# A nanobody against the Fe(3+) import ATP-binding protein FbpC 2

The surface that the starting nanobody covered on bacterial FbpC 2 was largely hydrophobic, formed by helical side chains, a short strand and a neighbouring loop, with a few charged residues around it. All structures and binding effects described here were predicted by computation, and none was measured in a laboratory.

Target sequence: MENKNIIIHDLIIPHINKKIDIELVRGLNYLRGDNGCGKTLLLDYIAGLRKQKKALIQGNESIIYINQTIFFSDRLLGKDFLMFVYRLDSIKNEKITFENYIKSFYGDSEKSKFVFELIGKQWGMLSCGEKNFLYAVILLSLQREWYILDEPFAFIDETRKKFLWDMIEEKVNVGKGIILTSHEEQEWIEGKAHIIEFTETGIKNYN

Starting nanobody (VHH, 113 residues): DVQLVESGGGLVQPGGSLRLSCAASESIFSNDTMAWYRQGPGEQRELVAVILGERTTLYADSVKGRFTISRDNAKNMVYLLMSNLRPEDTAVYYCNRGGREPWGQGTQVTVSS

Residues are numbered sequentially along each chain, without an antibody numbering scheme. The binder's CDR2 supplied much of the starting interface, meeting the target's strand at Ile64 and Tyr65 and helical residues including Phe81, Phe84, Leu88 and Tyr135. Each variant was built on the running best and compared with it.

## Asp32Thr

With Asp32Thr in place, the binder was predicted to match the running best. Asp32, in CDR1, had no consistent contact with the target, and threonine only grazed target Phe71. A like-charge pairing between binder Asp61 and target Asp89 also disappeared, without evident benefit. The edit was not kept.

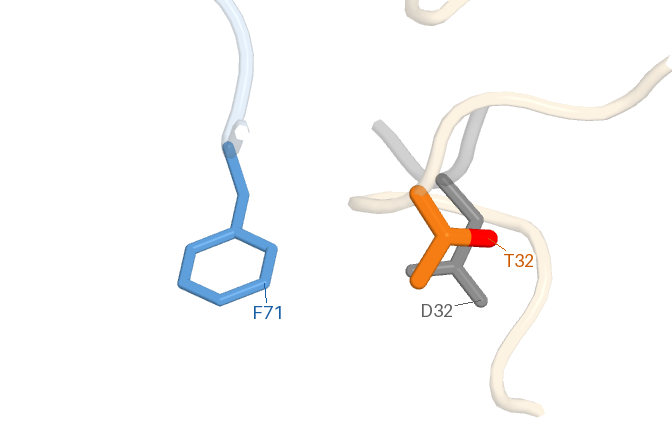
Asp32Thr beside target Phe71, with the old side chain in gray, the new one in orange and the target in blue. The close-ups each come from a single predicted structure, whose polar contacts are dashed; the text goes by what most predictions agree on, which may be fewer bonds.

## Tyr59Ile

The Tyr59Ile edit left predicted affinity about the same. In CDR2, tyrosine had brushed target Leu88 and Asp89, while isoleucine brushed only Leu88. So marginal a contact probably had little to lose, and Tyr59 stayed.

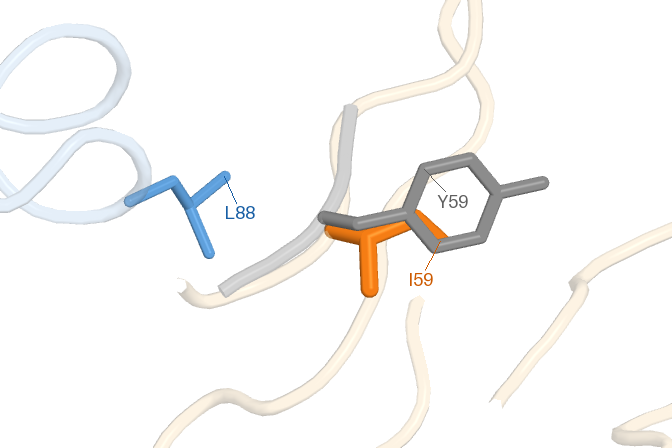
Tyr59Ile beside target Leu88.

## Thr56Ile

Put simply, Thr56Ile was expected to make the binder stick far less tightly. Thr56, in CDR2, had packed against target Ile64 and Tyr65 and hydrogen-bonded to the Tyr65 backbone and to Tyr135. The variant could not be placed reliably on the target. Isoleucine keeps threonine's branching but is larger and has no hydroxyl, so it probably left those polar partners unsatisfied. The edit was dropped.

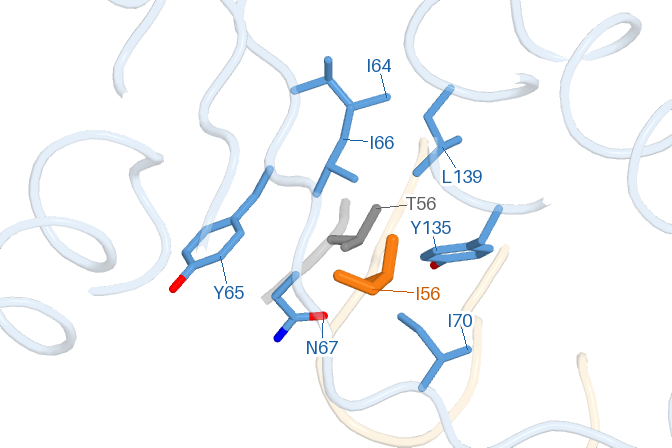
Thr56Ile with target Ile64, Tyr65, Asn67 and Tyr135 among the surrounding residues.

## Thr33Val + Thr57Pro

Carrying Thr33Val + Thr57Pro, the binder fell far short of the running best in the prediction. Thr33 in CDR1 had only skimmed target Phe71, and Thr57 in CDR2 had only skimmed target Leu49. No dependable binding pose emerged, and such light contacts did not explain why. The pair was discarded.

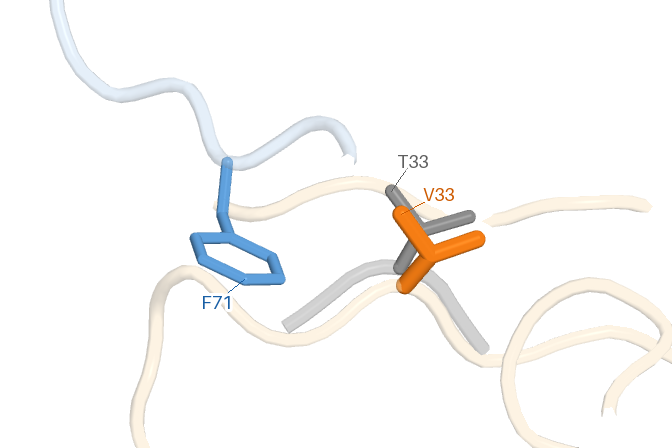
Thr33Val near target Phe71, with the variant laid onto the earlier design's pose.

## Thr33Val

Alone, Thr33Val boosted predicted affinity and became the running best. Where threonine had just reached target Phe71, valine packed against target Phe84. Replacing a hydroxyl with a methyl group keeps the shape and plausibly suits that aromatic neighbour better. The pairing of binder Asp61 with target Asp89 vanished again, though that had not helped Asp32Thr.

This result pointed to Thr57Pro as the problem in the preceding pair, perhaps because proline constrained the backbone beside binder Thr56.

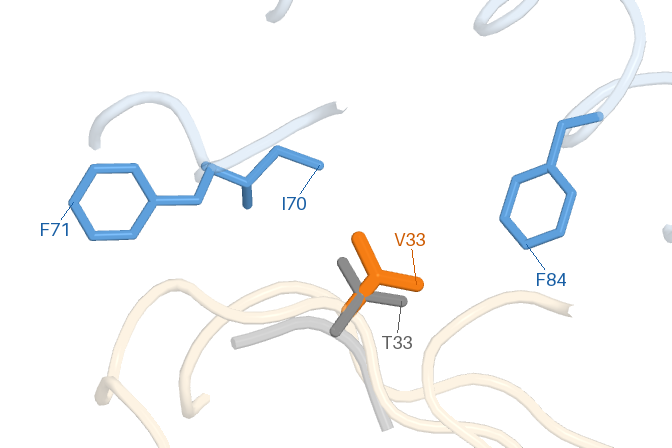
Thr33Val with target Ile70, Phe71 and Phe84.

## Leu52Ile + Arg55Tyr

Leu52Ile + Arg55Tyr made the modelled binder hold the target much less tightly. Both positions lie in CDR2. Leu52 had rested against target Ile70, Phe81 and Tyr135, while Arg55 had formed a salt bridge with target Asp44 and packed on Leu49 and Tyr65. The variant had no trustworthy pose. Altered branching at 52, the lost charge at 55 or both could have been responsible, and neither edit was kept.

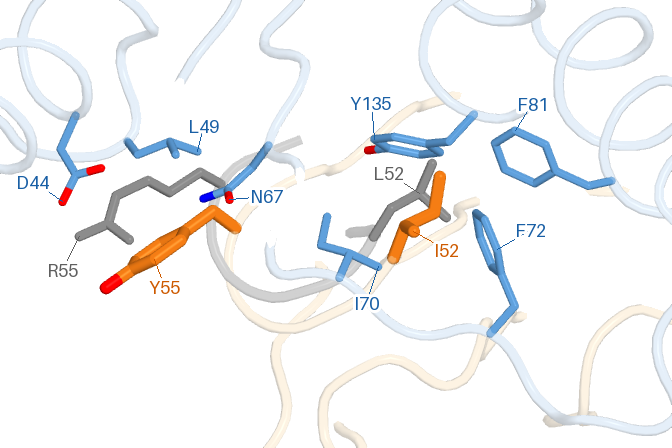
Leu52Ile + Arg55Tyr with target residues including Asp44, Leu49, Ile70, Phe81 and Tyr135.

## Phe29Ser

With Phe29Ser, the binder came out level with the running best in predicted binding. The CDR1 phenylalanine had made glancing contact with target Phe71, and serine made no lasting contact. The ring apparently contributed little to the interface, but removing it gained nothing, so Phe29 remained.

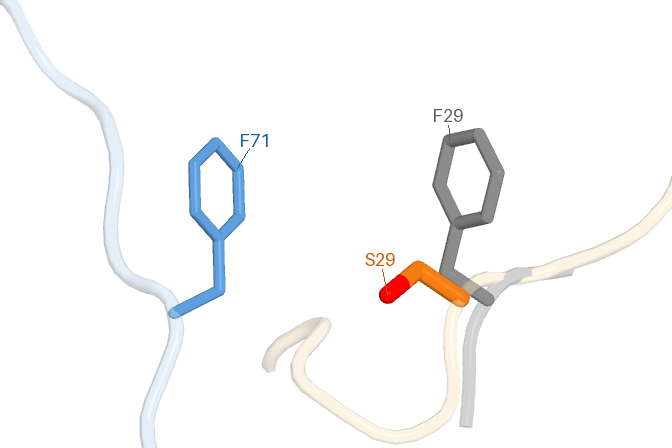
Phe29Ser near target Phe71.

## Gly53Leu

The Gly53Leu edit severely compromised predicted affinity and was rejected. Gly53, in CDR2, had no stable target contact, yet leucine left the binder without a reliable pose. Lost contacts could not account for this. Glycine takes up minimal room and allows unusual backbone angles, and the loop may have needed either property.

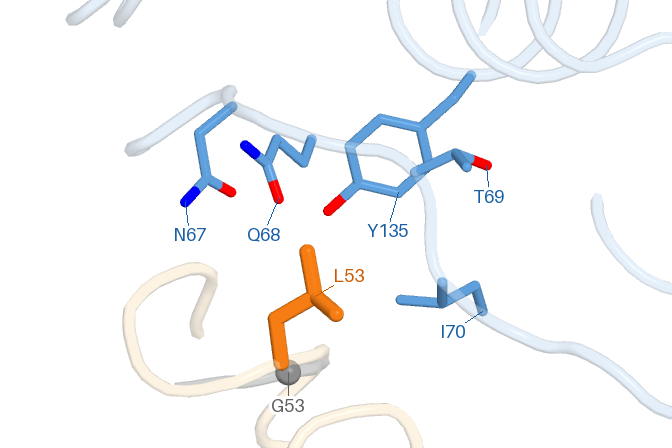
Gly53Leu with target Asn67, Gln68, Thr69, Ile70 and Tyr135.

## Gly53Pro

Gly53Pro was predicted to make the binder stick far less tightly. Again the glycine had no contact to lose, and the variant's placement was uncertain. Proline adds bulk and restricts the backbone, so the result fitted both explanations offered for leucine. Gly53 was retained.

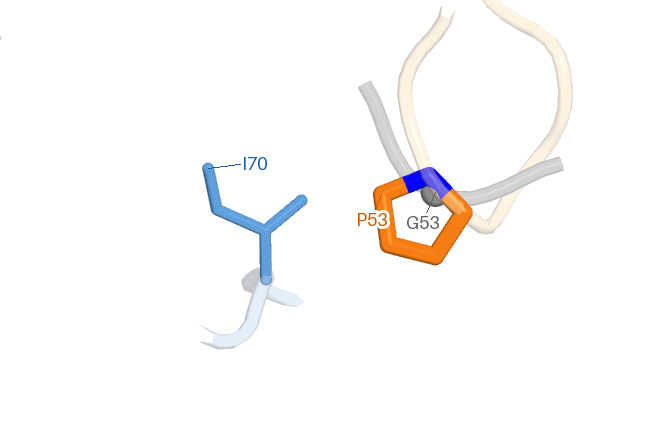
Gly53Pro near target Ile70, with the variant laid onto the earlier design's pose.

## Thr56Met

With Thr56Met in place, the modelled binder underperformed the running best by a wide margin and had no convincing pose. Methionine is flexible, but like isoleucine it is larger than threonine and cannot replace the hydroxyl's hydrogen bonds. Together, the two variants suggested that the site by target Tyr65 and Tyr135 needed a small polar side chain. Thr56 stayed.

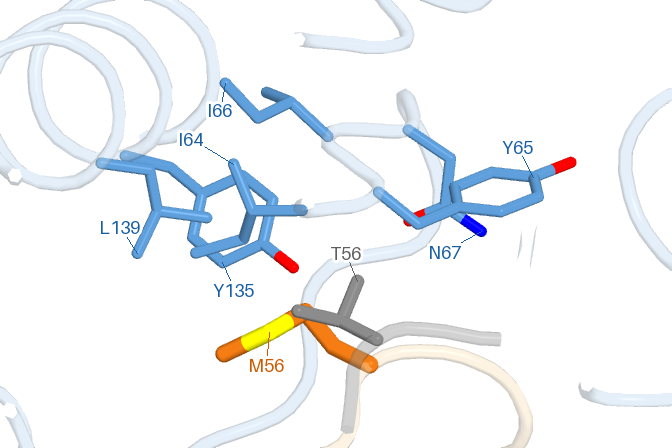
Thr56Met with target residues including Ile64, Tyr65, Asn67 and Tyr135.

## Asn31Leu + Leu58Ser

The Asn31Leu + Leu58Ser edits sharply reduced predicted affinity and were not carried forward. Asn31, in CDR1, had lain against target Ile70 and Phe71, with a backbone-to-backbone hydrogen bond to Phe71. Leu58, in CDR2, had packed on target Val85 and Leu88. No reliable complex was obtained. Serine would give up hydrophobic packing, and leucine might disturb CDR1, but their effects could not be separated.

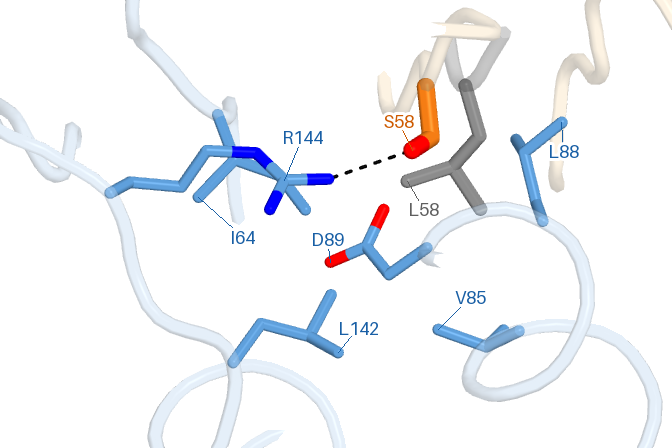
Leu58Ser with target residues including Ile64, Val85 and Leu88.

## Val50Trp

In short, Val50Trp was expected to loosen the binder's hold greatly. Val50, in CDR2, had sat against target Phe84 and Leu88, and with tryptophan the binder could not be positioned with confidence. Although the patch is hydrophobic, the large ring system probably did not fit the space that valine occupied. The edit was set aside.

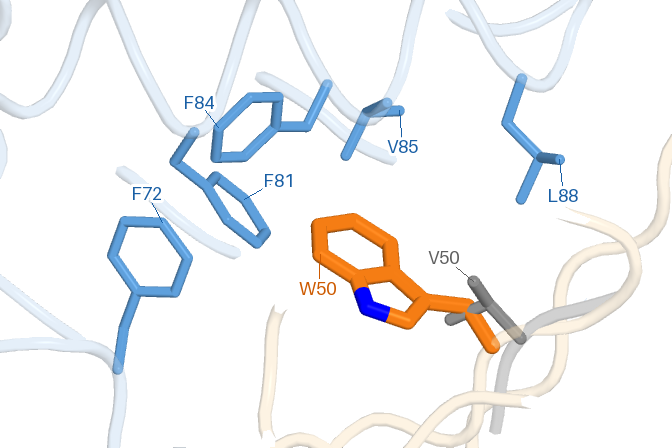
Val50Trp with target Phe72, Phe81, Phe84, Val85 and Leu88.

## Arg100Tyr

With Arg100Tyr, the binder was predicted to outperform the running best, and the edit was carried forward. Arg100, in CDR3, had made no sustained contact, whereas tyrosine packed against target Phe72, Ser73 and Leu76. An aromatic ring with a polar tip plausibly suits this partly hydrophobic loop better than a flexible charged chain. Elsewhere, binder Leu52 gained contact with target Leu139, while the salt bridge from framework Lys64 to target Asp89 was lost, suggesting that it was dispensable.

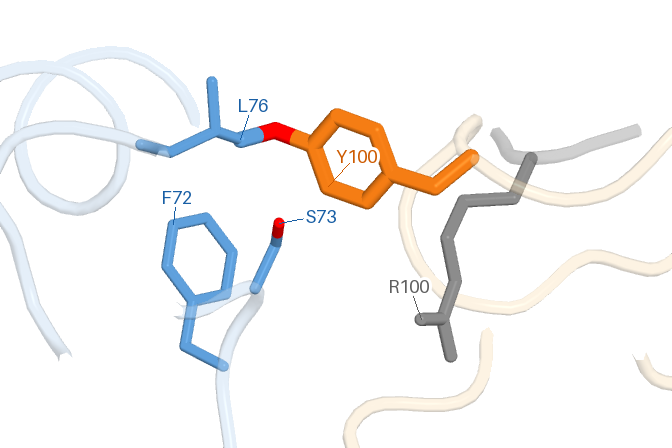
Arg100Tyr with target Phe72, Ser73 and Leu76.

## Asp32Ser + Val50Thr

The Asp32Ser + Val50Thr edits raised predicted affinity, giving a new running best. Ser32 grazed target Phe71 as aspartate had in this background, and Thr50 kept valine's packing on target Phe84 and Leu88, probably because the two are similar in size and shape. Binder Val33 gained contact with target Phe72, while binder Tyr100 lost its packing there and binder Leu58 lost its packing on target Val85. These shifts did not clearly explain the gain, and neither edit could be credited alone.

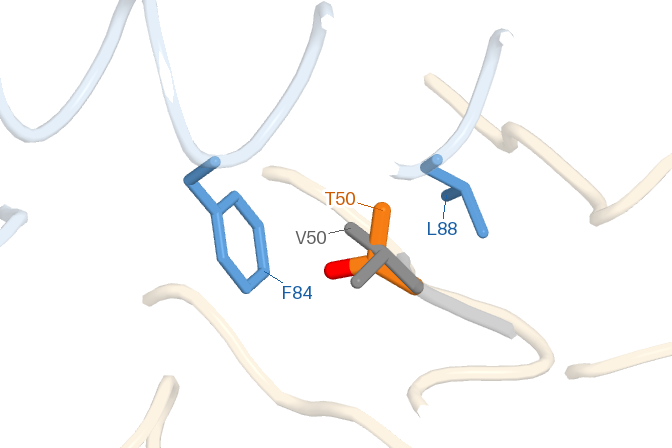
Val50Thr with target Phe84 and Leu88.

## Arg55Tyr

On its own, Arg55Tyr made the binder stick far less tightly in the prediction, and it was dropped. Tyrosine preserved the packing on target Leu49 and Tyr65, and binder Leu58 regained target Val85, but the salt bridge to target Asp44 was gone. That charge pair therefore appeared to matter. Its loss might also have been enough to explain the earlier Leu52Ile + Arg55Tyr result, leaving the effect of Leu52Ile unknown.

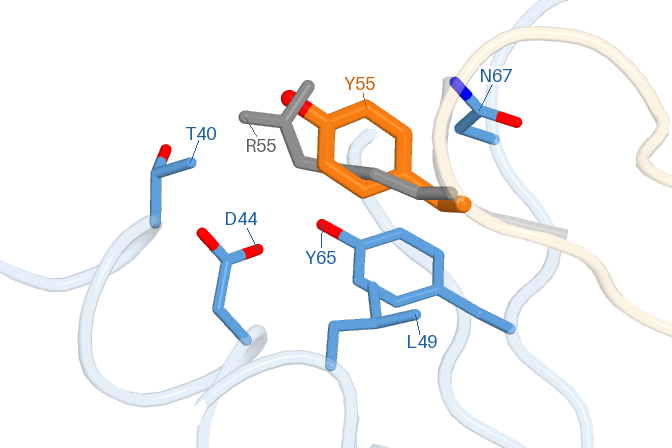
Arg55Tyr with target Thr40, Asp44, Leu49, Tyr65 and Asn67.

## Leu52Pro + Gly53Arg

With Leu52Pro + Gly53Arg, the binder's predicted binding fell far below that of the running best. Leu52 had packed against target Phe81, Tyr135 and Leu139, and Gly53 had just touched target Ile70. The variant found no credible pose. Proline would shorten a well-packed side chain and stiffen CDR2, while arginine replaced a glycine that had tolerated neither leucine nor proline. Either could have sufficed, and both were discarded.

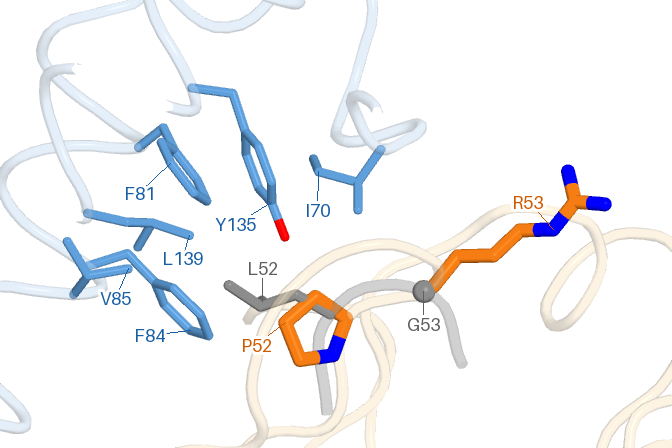
Leu52Pro + Gly53Arg near target Ile70, Phe81, Tyr135 and Leu139, with the variant laid onto the earlier design's pose.

## The overall best design

The overall best carried Asp32Ser + Thr33Val + Val50Thr + Arg100Tyr. It was predicted to bind far better than the starting nanobody, with a confidently modelled interface.

Final sequence: DVQLVESGGGLVQPGGSLRLSCAASESIFSNSVMAWYRQGPGEQRELVATILGERTTLYADSVKGRFTISRDNAKNMVYLLMSNLRPEDTAVYYCNRGGYEPWGQGTQVTVSS

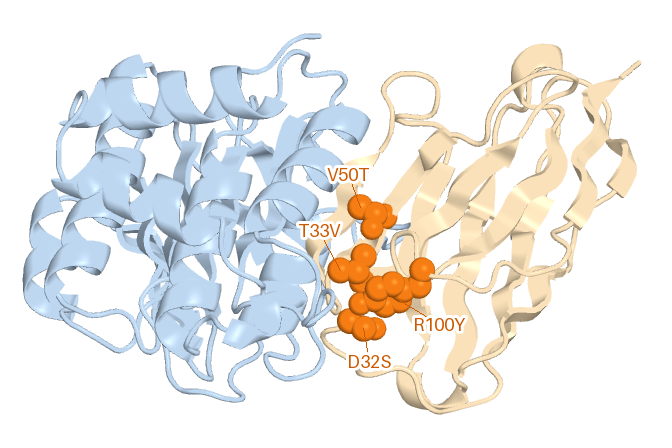
The whole final complex, with the target in pale blue, the binder in pale orange and the side chains that differ from the start as orange spheres.

## What this target wants from a binder

The predictions favored a CDR2 that kept its polar anchors: a positive Arg55 opposite target Asp44, and a small, hydroxyl-bearing Thr56, which in the final design hydrogen-bonded to target Asn67, Tyr135 and the Tyr65 backbone. They also favored glycine at binder position 53.

Around these anchors, the best model covered hydrophobic surface with side chains of modest size. Binder Leu47 and Thr50 met target Phe84 and Leu88, Leu52 met target Phe81, Tyr135 and Leu139, and Leu58 met target Ile64 and Leu88. Along the target's loop, the predictions favored a small hydrophobic Val33 against target Phe72 and nearby Phe84, and an aromatic Tyr100 that packed on target Leu76 and hydrogen-bonded to Ser73. Binder Asn31 and Val33 both formed backbone hydrogen bonds with target Phe71.

The single edits tried at binder positions 29, 32 and 59 made little predicted difference. The predictions argued against tryptophan at 50, replacing the glycine at 53, giving up the charge at 55, larger nonpolar residues at 56 and, by inference, proline at 57.